# Side-chain swaps in a minibinder against a nucleoside phosphorylase domain protein

The target was a nucleoside phosphorylase domain-containing protein from Gammaproteobacteria.

Target sequence: MKYIIVIALPHEAEGLEKFAPVVYTGVGKVNASIKLYEAIVKYQPDLVINYGTAGGIADLVGLHKVAHFVQVDMDVRGLDFPRGITPLSDEKLPEKTGIVLGTGDSFITNAEKQLEGLGVDIDLVDMEGYALNKVCEHHGVKFEAYKFISDNANESAGEDWMESVANGAHLFADLIEEKFGISTLLK

Starting binder: SEAREKILKKMKDFIERAKNGEVDEDDFLEFIEENEDDFKYASKEDLDELHNDLHEWARKLKKEGAPKEERNFASKIMSFIAALILRASQ

Predicted starting complex, target first:
């Protein structure tokens, strides 16, 4: 497979470079878009795989594949456009089953308040995934996103958070090795 | 195959009992242990259907304000199925 791995911050996973080129985008939609666009031009991959950790905004735990992407901070309701959709575009909120990732440039700590009025239920939040998917759609490149959620992340001290991050990275590395193998970009 | 149909039926039966409040986390751990060698026979398509069913259930529990213990139980079952999906061959 000709693929690259995209991660916002180096601490989220280590040791993946033996499988594929790893691109570290930084945080937020703008940084994610710039870095991924640059990487797609450079590597011309057939597949982009995103990994990251997510907090306990939903009642999900473990490693999950994202099915749908929503830009939750697109909010032009003051002009009667629905939240989560780029105005005057063909975008639609997801209607099918599957995990919904909400992306925005604000850190979400209270989903009920910070996501009010959004016409779709959000399972996970991050700051990059929608942008990464949008860039891949633009280039006609396949995109897959995987998020890890700890069952004790919402109440634990930093020590537990670091252990959870390492556990998620290990599960993702096993998935990469078993399902995708070594990218042809390293050969 | 016969092994596939057998494990799928067991998984569906357990999930239905969980939705009805007839089993708890200890029962779930026992279910995993008893069937550990057989989960590999479930197809990806079967597991996707179970995952969608569990996802709908988990969203319903949250919307209804169900007790945290019940919501956490649904989440753990869903996480287990997600792990099986990620390991399934394509």
């Amino acid at each position: 497979m000709k693929y690259i791995i995209v991660i916002a911050l180096p601490h989220e996973a280590e040791g993946l470079e033996k499988f594929a080129p790893v691109v570290y985008t930084g945080v937020g939609k703008v940084n994610a878009s710039i870095k991924l666009y640059e990487a797609i031009v450079k590597y011309q991959p057939d597949l982009v795989i995103n990994y990251g950790t997510a907090g306990g905004i939903a009642d999900l735990v473990g490693l999950h594949k994202v099915a749908h992407f929503v830009q939750v901070d697109m909010d032009v309701r003051g002009l009667d456009f629905p939240r989560g959709i780029t105005p005057l575009s063909d975008e639609k909120l997801p209607e099918k089953t599957g995990i919904v990732l909400g992306t925005g440039d604000s850190f979400i700590t209270n989903a009920e308040k910070q996501l009010e009025g959004l016409g779709v239920d959000i399972d996970l939040v991050d700051m990059e995934g929608y942008a990464l998917n949008k860039v891949c759609e633009h280039h006609g490149v396949k995109f897959e996103a995987y998020k890890f959620i700890s069952d004790n992340a919402n109440e634990s001290a930093g020590e537990d958070w670091m252990e959870s991050v390492a556990n998620g990275a290990h599960l993702f590395a096993d998935l990469i090795e078993e399902k995708f193998g070594i990218s042809t970009l390293l050969k | 195959s016969e092994a596939r149909e057998k494990i799928l039926k067991k998984m569906k039966d357990f999930i239905e009992r969980a939705k009805n409040g007839e089993v708890d986390e200890d029962d779930f751990l026992e279910f995993i242990e008893e069937n550990e060698d057989d989960f590999k026979y479930a197809s990806k398509e079967d597991l996707d259907e179970l995952h969608n069913d569990l996802h709908e259930w988990a969203r319903k529990l949250k919307k209804e304000g169900a007790p945290k213990e019940e919501r956490n139980f649904a989440s753990k079952i869903m996480s287990f199925i997600a792990a099986l999906i990620l390991r399934a061959s394509q």

Every structure and every verdict on binding here was computed rather than measured.

## Candidate 1

The swap was R to S at position 59, in binder helix 3. The arginine had formed a salt bridge with target D123 and rested against D121, hydrogen bonding to its backbone.

This candidate scored below the starting design, which remained the baseline. No reliable bound structure emerged, but serine was probably too short to reach those partners, and it had no charge to offer.

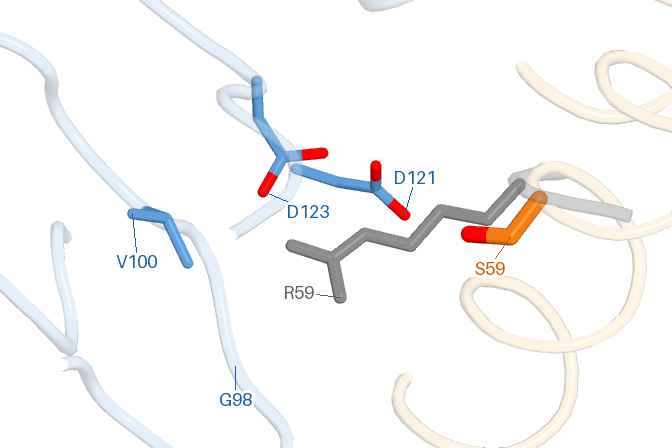
R to S at position 59, overlaid on the earlier pose near target D121 and D123, with the old side chain gray, the new one orange and target residues blue. In every panel, a dashed line is a polar contact in that particular model; only those that persist from model to model count as bonds in the text.

## Candidate 2

Three swaps came together: N to Y at position 52 in helix 3, and M to I at position 78 and L to K at position 86 in helix 4. Binder N52 had hydrogen bonded to target T97, M78 had touched target L60, and L86 had nestled against target L63, Y146 and L175.

The set was predicted to diminish binding and was dropped. Its placement was uncertain. Putting a charged lysine into a greasy patch was a plausible cause, though no swap was tested alone.

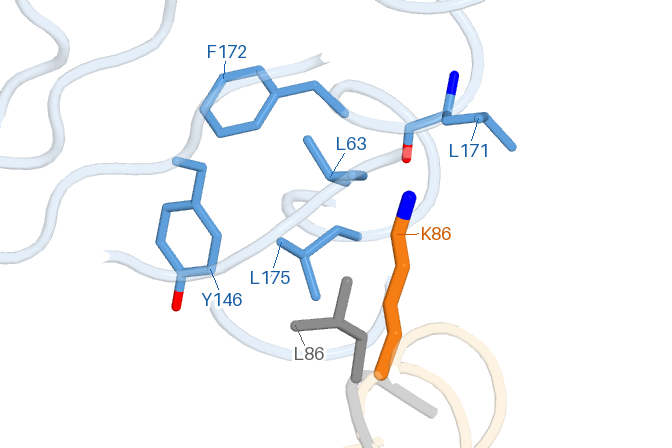
L to K at position 86, overlaid on the earlier pose among target L63, Y146 and L175.

## Candidate 3

Here N to E at position 52 accompanied R to G at position 71. The asparagine had bonded to target T97, while the arginine, in helix 4, had made a salt bridge with target D59.

The pair scored below the baseline and gave no dependable pose. Glycine could not keep the salt bridge and may have loosened the helix, but the glutamate could also have contributed.

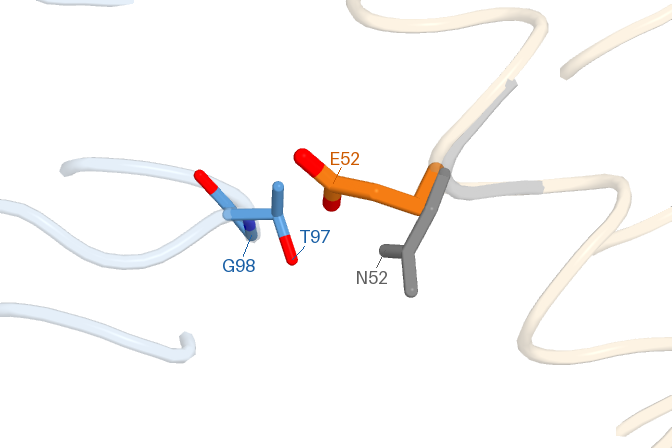
N to E at position 52, overlaid on the earlier pose beside target T97 and G98.

## Candidate 4

The swap R to M at position 59 replaced the arginine that had engaged target D121 and D123.

Predicted binding diminished, and the binder could not be placed with confidence. With both short serine and long methionine falling short, the missing ingredient was likely arginine's charge or hydrogen bonding rather than length alone.

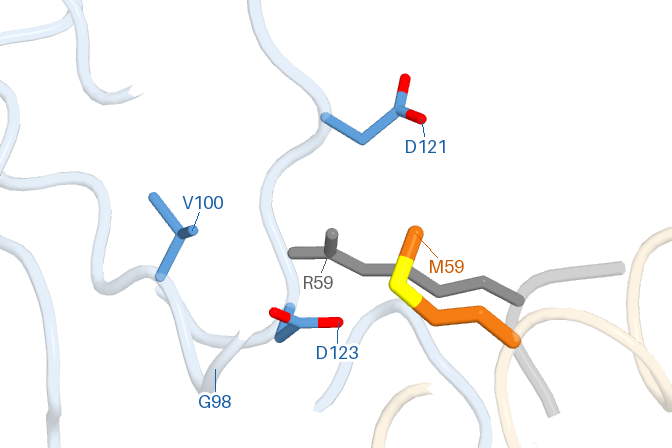
R to M at position 59, near target D121 and D123.

## Candidate 5

This candidate combined K to E at position 40 in helix 2, H to F at position 55 in helix 3, and A to I at position 83 in helix 4. Only the histidine had made steady contacts, lying against target G98, I99 and D123 and hydrogen bonding to the last.

It scored above the starting design and became the baseline. Binder F55 lay along target K96 through I99, I83 reached target L175, I182 and L186, and E40 had no lasting partner. The binder also shifted: its F28, L29 and I32 met target L186, S183 and I182 respectively, while its H51 left target I99 and its N52 lost the hydrogen bond to target T97. Broader hydrophobic burial probably helped, although the credit could not be divided among the swaps.

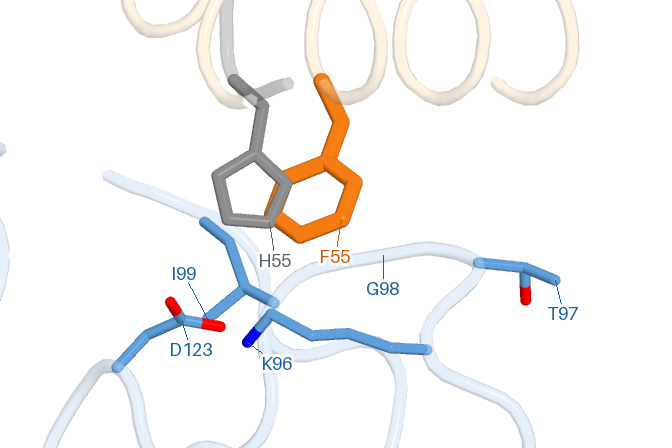
H to F at position 55, with target K96, T97, G98, I99 and D123.

## Candidate 6

Next came K to Y at position 62, in helix 3, where the lysine had only grazed target I57 and A58.

The result scored far below the baseline, with no trustworthy pose. Such light contacts did not explain so large a drop; perhaps the rigid ring did not fit where a flexible lysine had.

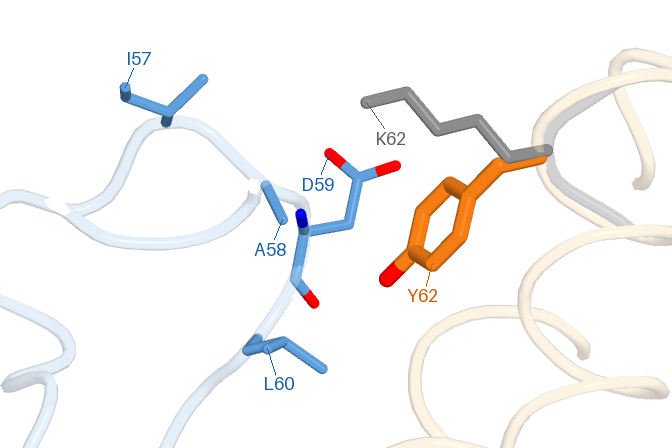
K to Y at position 62, overlaid on the earlier pose by target I57 through L60.

## Candidate 7

The swaps were D to K at position 48 in helix 3, R to K at position 59, and R to G at position 71. Binder D48 and R71 had formed salt bridges with target K65 and D59 respectively, and R59 had hydrogen bonded to the backbone of target K96.

Together they were predicted to diminish binding sharply. No convincing complex was obtained. Removing both salt bridges while setting a lysine opposite target K65 offered a likely explanation.

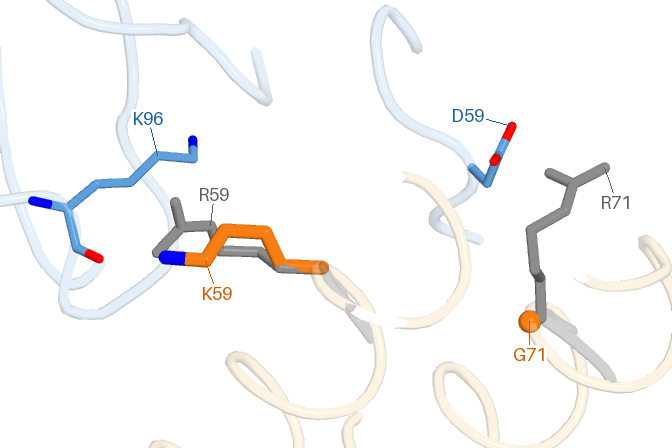
R to K at position 59 and R to G at position 71, overlaid on the earlier pose with target K96 and D59.

## Candidate 8

This one joined D to E at position 48 with two helix 4 swaps, K to L at position 76 and R to M at position 87. The aspartate had paired with target K65, and the lysine had brushed target L186. The arginine had hydrogen bonded to the backbone of target L175 and leaned on E178 and I182.

The combination scored below the baseline. Binder E48 kept the salt bridge but sat near the like-charged target E144, L76 settled against target L186, and M87 had no steady contact. Helix 3 gained some contacts, while helix 2 lost some with target I182 and S183. Repulsion and the missing arginine may have outweighed the added packing.

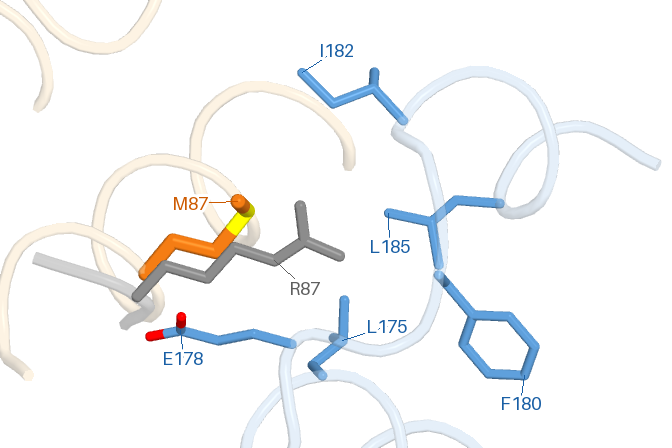
R to M at position 87, near target L175, E178 and I182.

## Candidate 9

The swaps were K to H at position 62, L to Y at position 86, and R to A at position 87. Binder K62 had skimmed target I57 and A58, L86 had touched target F172 and made a backbone hydrogen bond with Y146, and R87 had held target L175, E178 and I182.

A large loss of binding was predicted, and the pose was unresolved. Tyrosine may have crowded the leucine's site while alanine gave up the arginine's reach, but the histidine could not be excluded as a cause.

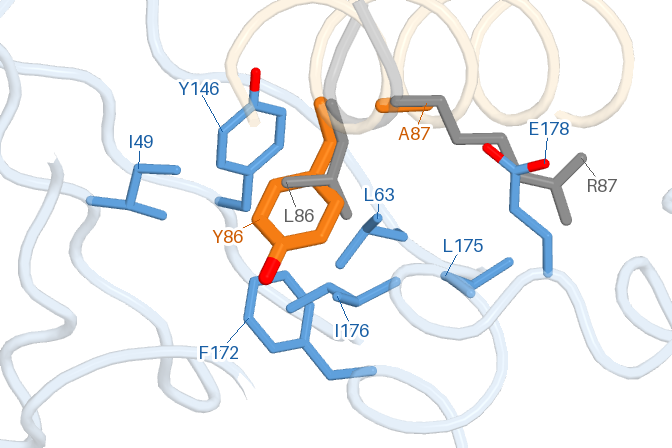
L to Y at position 86 and R to A at position 87, overlaid on the earlier pose near target Y146, F172, L175 and E178.

## Candidate 10

Here F to L at position 55 was paired with K to N at position 62. The ring had covered target K96 through I99, and the lysine had lightly touched target I57 and A58.

This candidate scored below the baseline. Binder L55 reached only target G98 and I99, and N62 just grazed target D59. The pose moved, taking binder F28, L29 and I32 from the target's C-terminal end to its W161. The smaller side chains possibly held the earlier orientation less well.

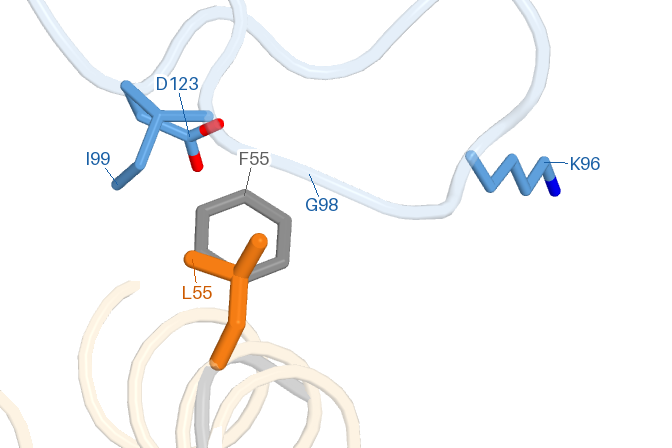
F to L at position 55 near target G98 and I99, with the old binder overlaid on the new pose.

## Candidate 11

The single swap Q to L at position 90 changed the binder's last residue. The glutamine had touched target Y3 and I176, hydrogen bonding to the tyrosine.

Leucine was predicted to boost binding and joined the baseline. It kept both neighbours and added target I49, suggesting that this nonpolar patch rewarded burial more than a hydrogen bond. Elsewhere, binder F55 gained contact with target D123, and R59 stopped packing against target K96.

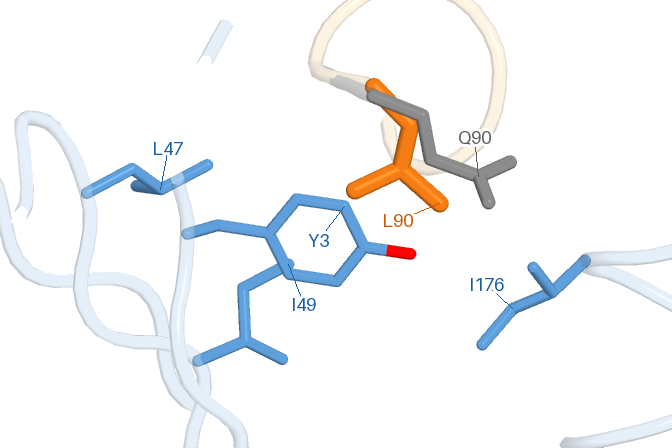
Q to L at position 90, among target Y3, L47, I49 and I176.

## Candidate 12

The swap was N to D at position 52, where the asparagine had rested against target T97.

It scored above the baseline and was carried forward. The contacts did not explain why: binder D52 hardly touched target T97, D48 lost its salt bridge to target K65, and F55 lost contact with target D123.

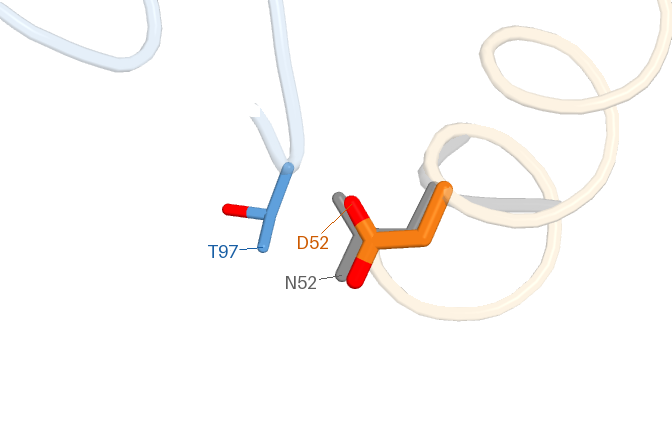
N to D at position 52, beside target T97.

## Candidate 13

With R to G at position 87, the binder gave up the side chain that had bonded to the backbone of target L175 and lain against E178 and I182.

This was predicted to diminish binding. Glycine made no lasting contact, and despite some gains elsewhere, binder L29 and E33 let go of target S183. As in candidate 8, removing the arginine coincided with losses along helix 2, so it probably helped steady that side of the interface.

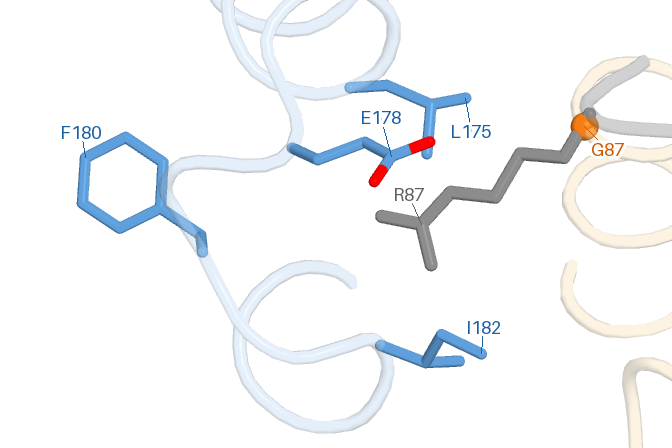
R to G at position 87, with target L175, E178, F180 and I182.

## Candidate 14

The swaps were M to I at position 11 in helix 1 and K to E at position 44 in helix 3. The methionine had made no steady target contact. The lysine had paired with target E144 but sat close to the positive target K65.

Scoring above the baseline, this candidate replaced it. Binder I11 still had no steady partner, while E44 formed a salt bridge with target K142, albeit near the negative E144. Binder D48 regained target K65 and H51 met target H64 and K65, though F55 and R59 lost contacts around target K96. An acid plausibly suited this pair of target lysines better, but the swaps were not separated.

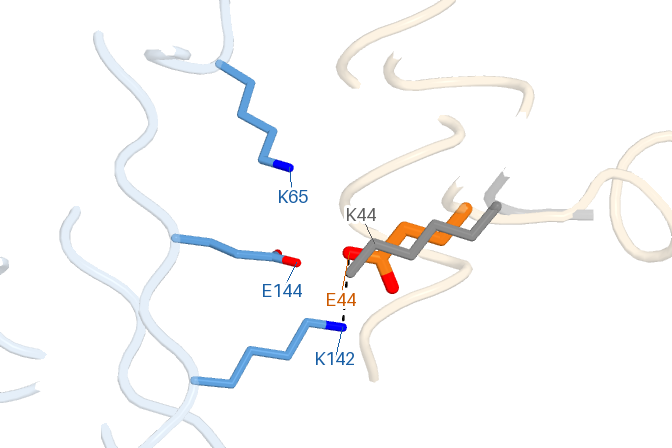
K to E at position 44, near target K65, K142 and E144.

## Candidate 15

Both F to M at position 80 and I to L at position 83 lay in helix 4. Each old residue had touched target I182 and L186, and the isoleucine had also reached L175.

The candidate scored about level with the baseline and was not adopted. Binder M80 kept only target L186, while L83 contacted target L171, L175 and L186. Binder L84 picked up target I182, and R87 lost its hydrogen bond to target L175. The gains and losses apparently cancelled.

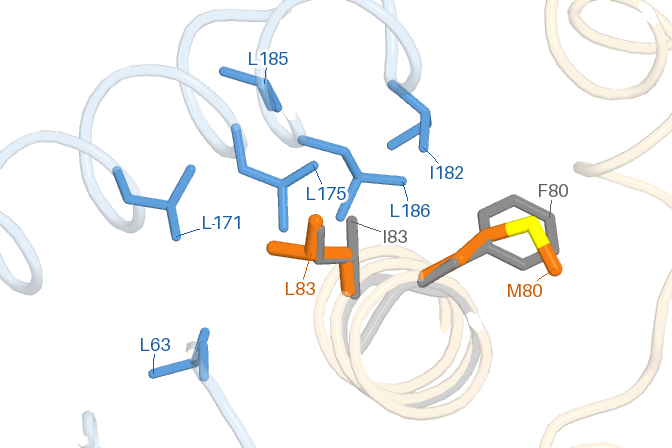
I to L at position 83 and F to M at position 80, with target L171, L175, I182 and L186.

## The best design and what the predictions favored

Candidate 14 was the best overall, scoring far above the start with a confidently predicted interface. It carried the new residues I11, E40, E44, D52, F55, I83 and L90.

Final binder: SEAREKILKKIKDFIERAKNGEVDEDDFLEFIEENEDDFEYASEEDLDELHDDLFEWARKLKKEGAPKEERNFASKIMSFIAILILRASL

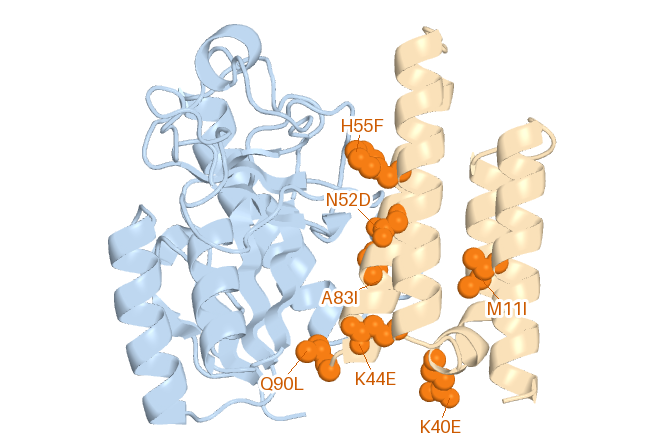
The whole final complex, with the target pale blue, the binder pale orange and side chains that differ from the start as orange spheres.

The predictions favored nonpolar side chains along binder helix 4 and its tip: F80 and I83 against target I182 and L186, L86 against target Y146, F172 and L175, and L90 against target Y3, I49 and I176. Binder positions 80 and 83 tolerated a different hydrophobic pair. Binder F28, L29 and I32 extended the packing onto the target's C-terminal end, and the aromatic F55 covered target G98 and I99.

Around that core, the favored design placed acids at binder positions 44 and 48, facing target K142 and K65, and an aspartate at 52. It kept arginines at 59 and 71 for target D123 and D59, and at 87 for the backbone of target L175. Single swaps argued against trading R59 for serine or methionine, K62 for tyrosine, or R87 for glycine. Grouped swaps cautioned, less directly, against a charged or bulkier residue at 86, a smaller one at 55, lysine at 48 and glycine at 71.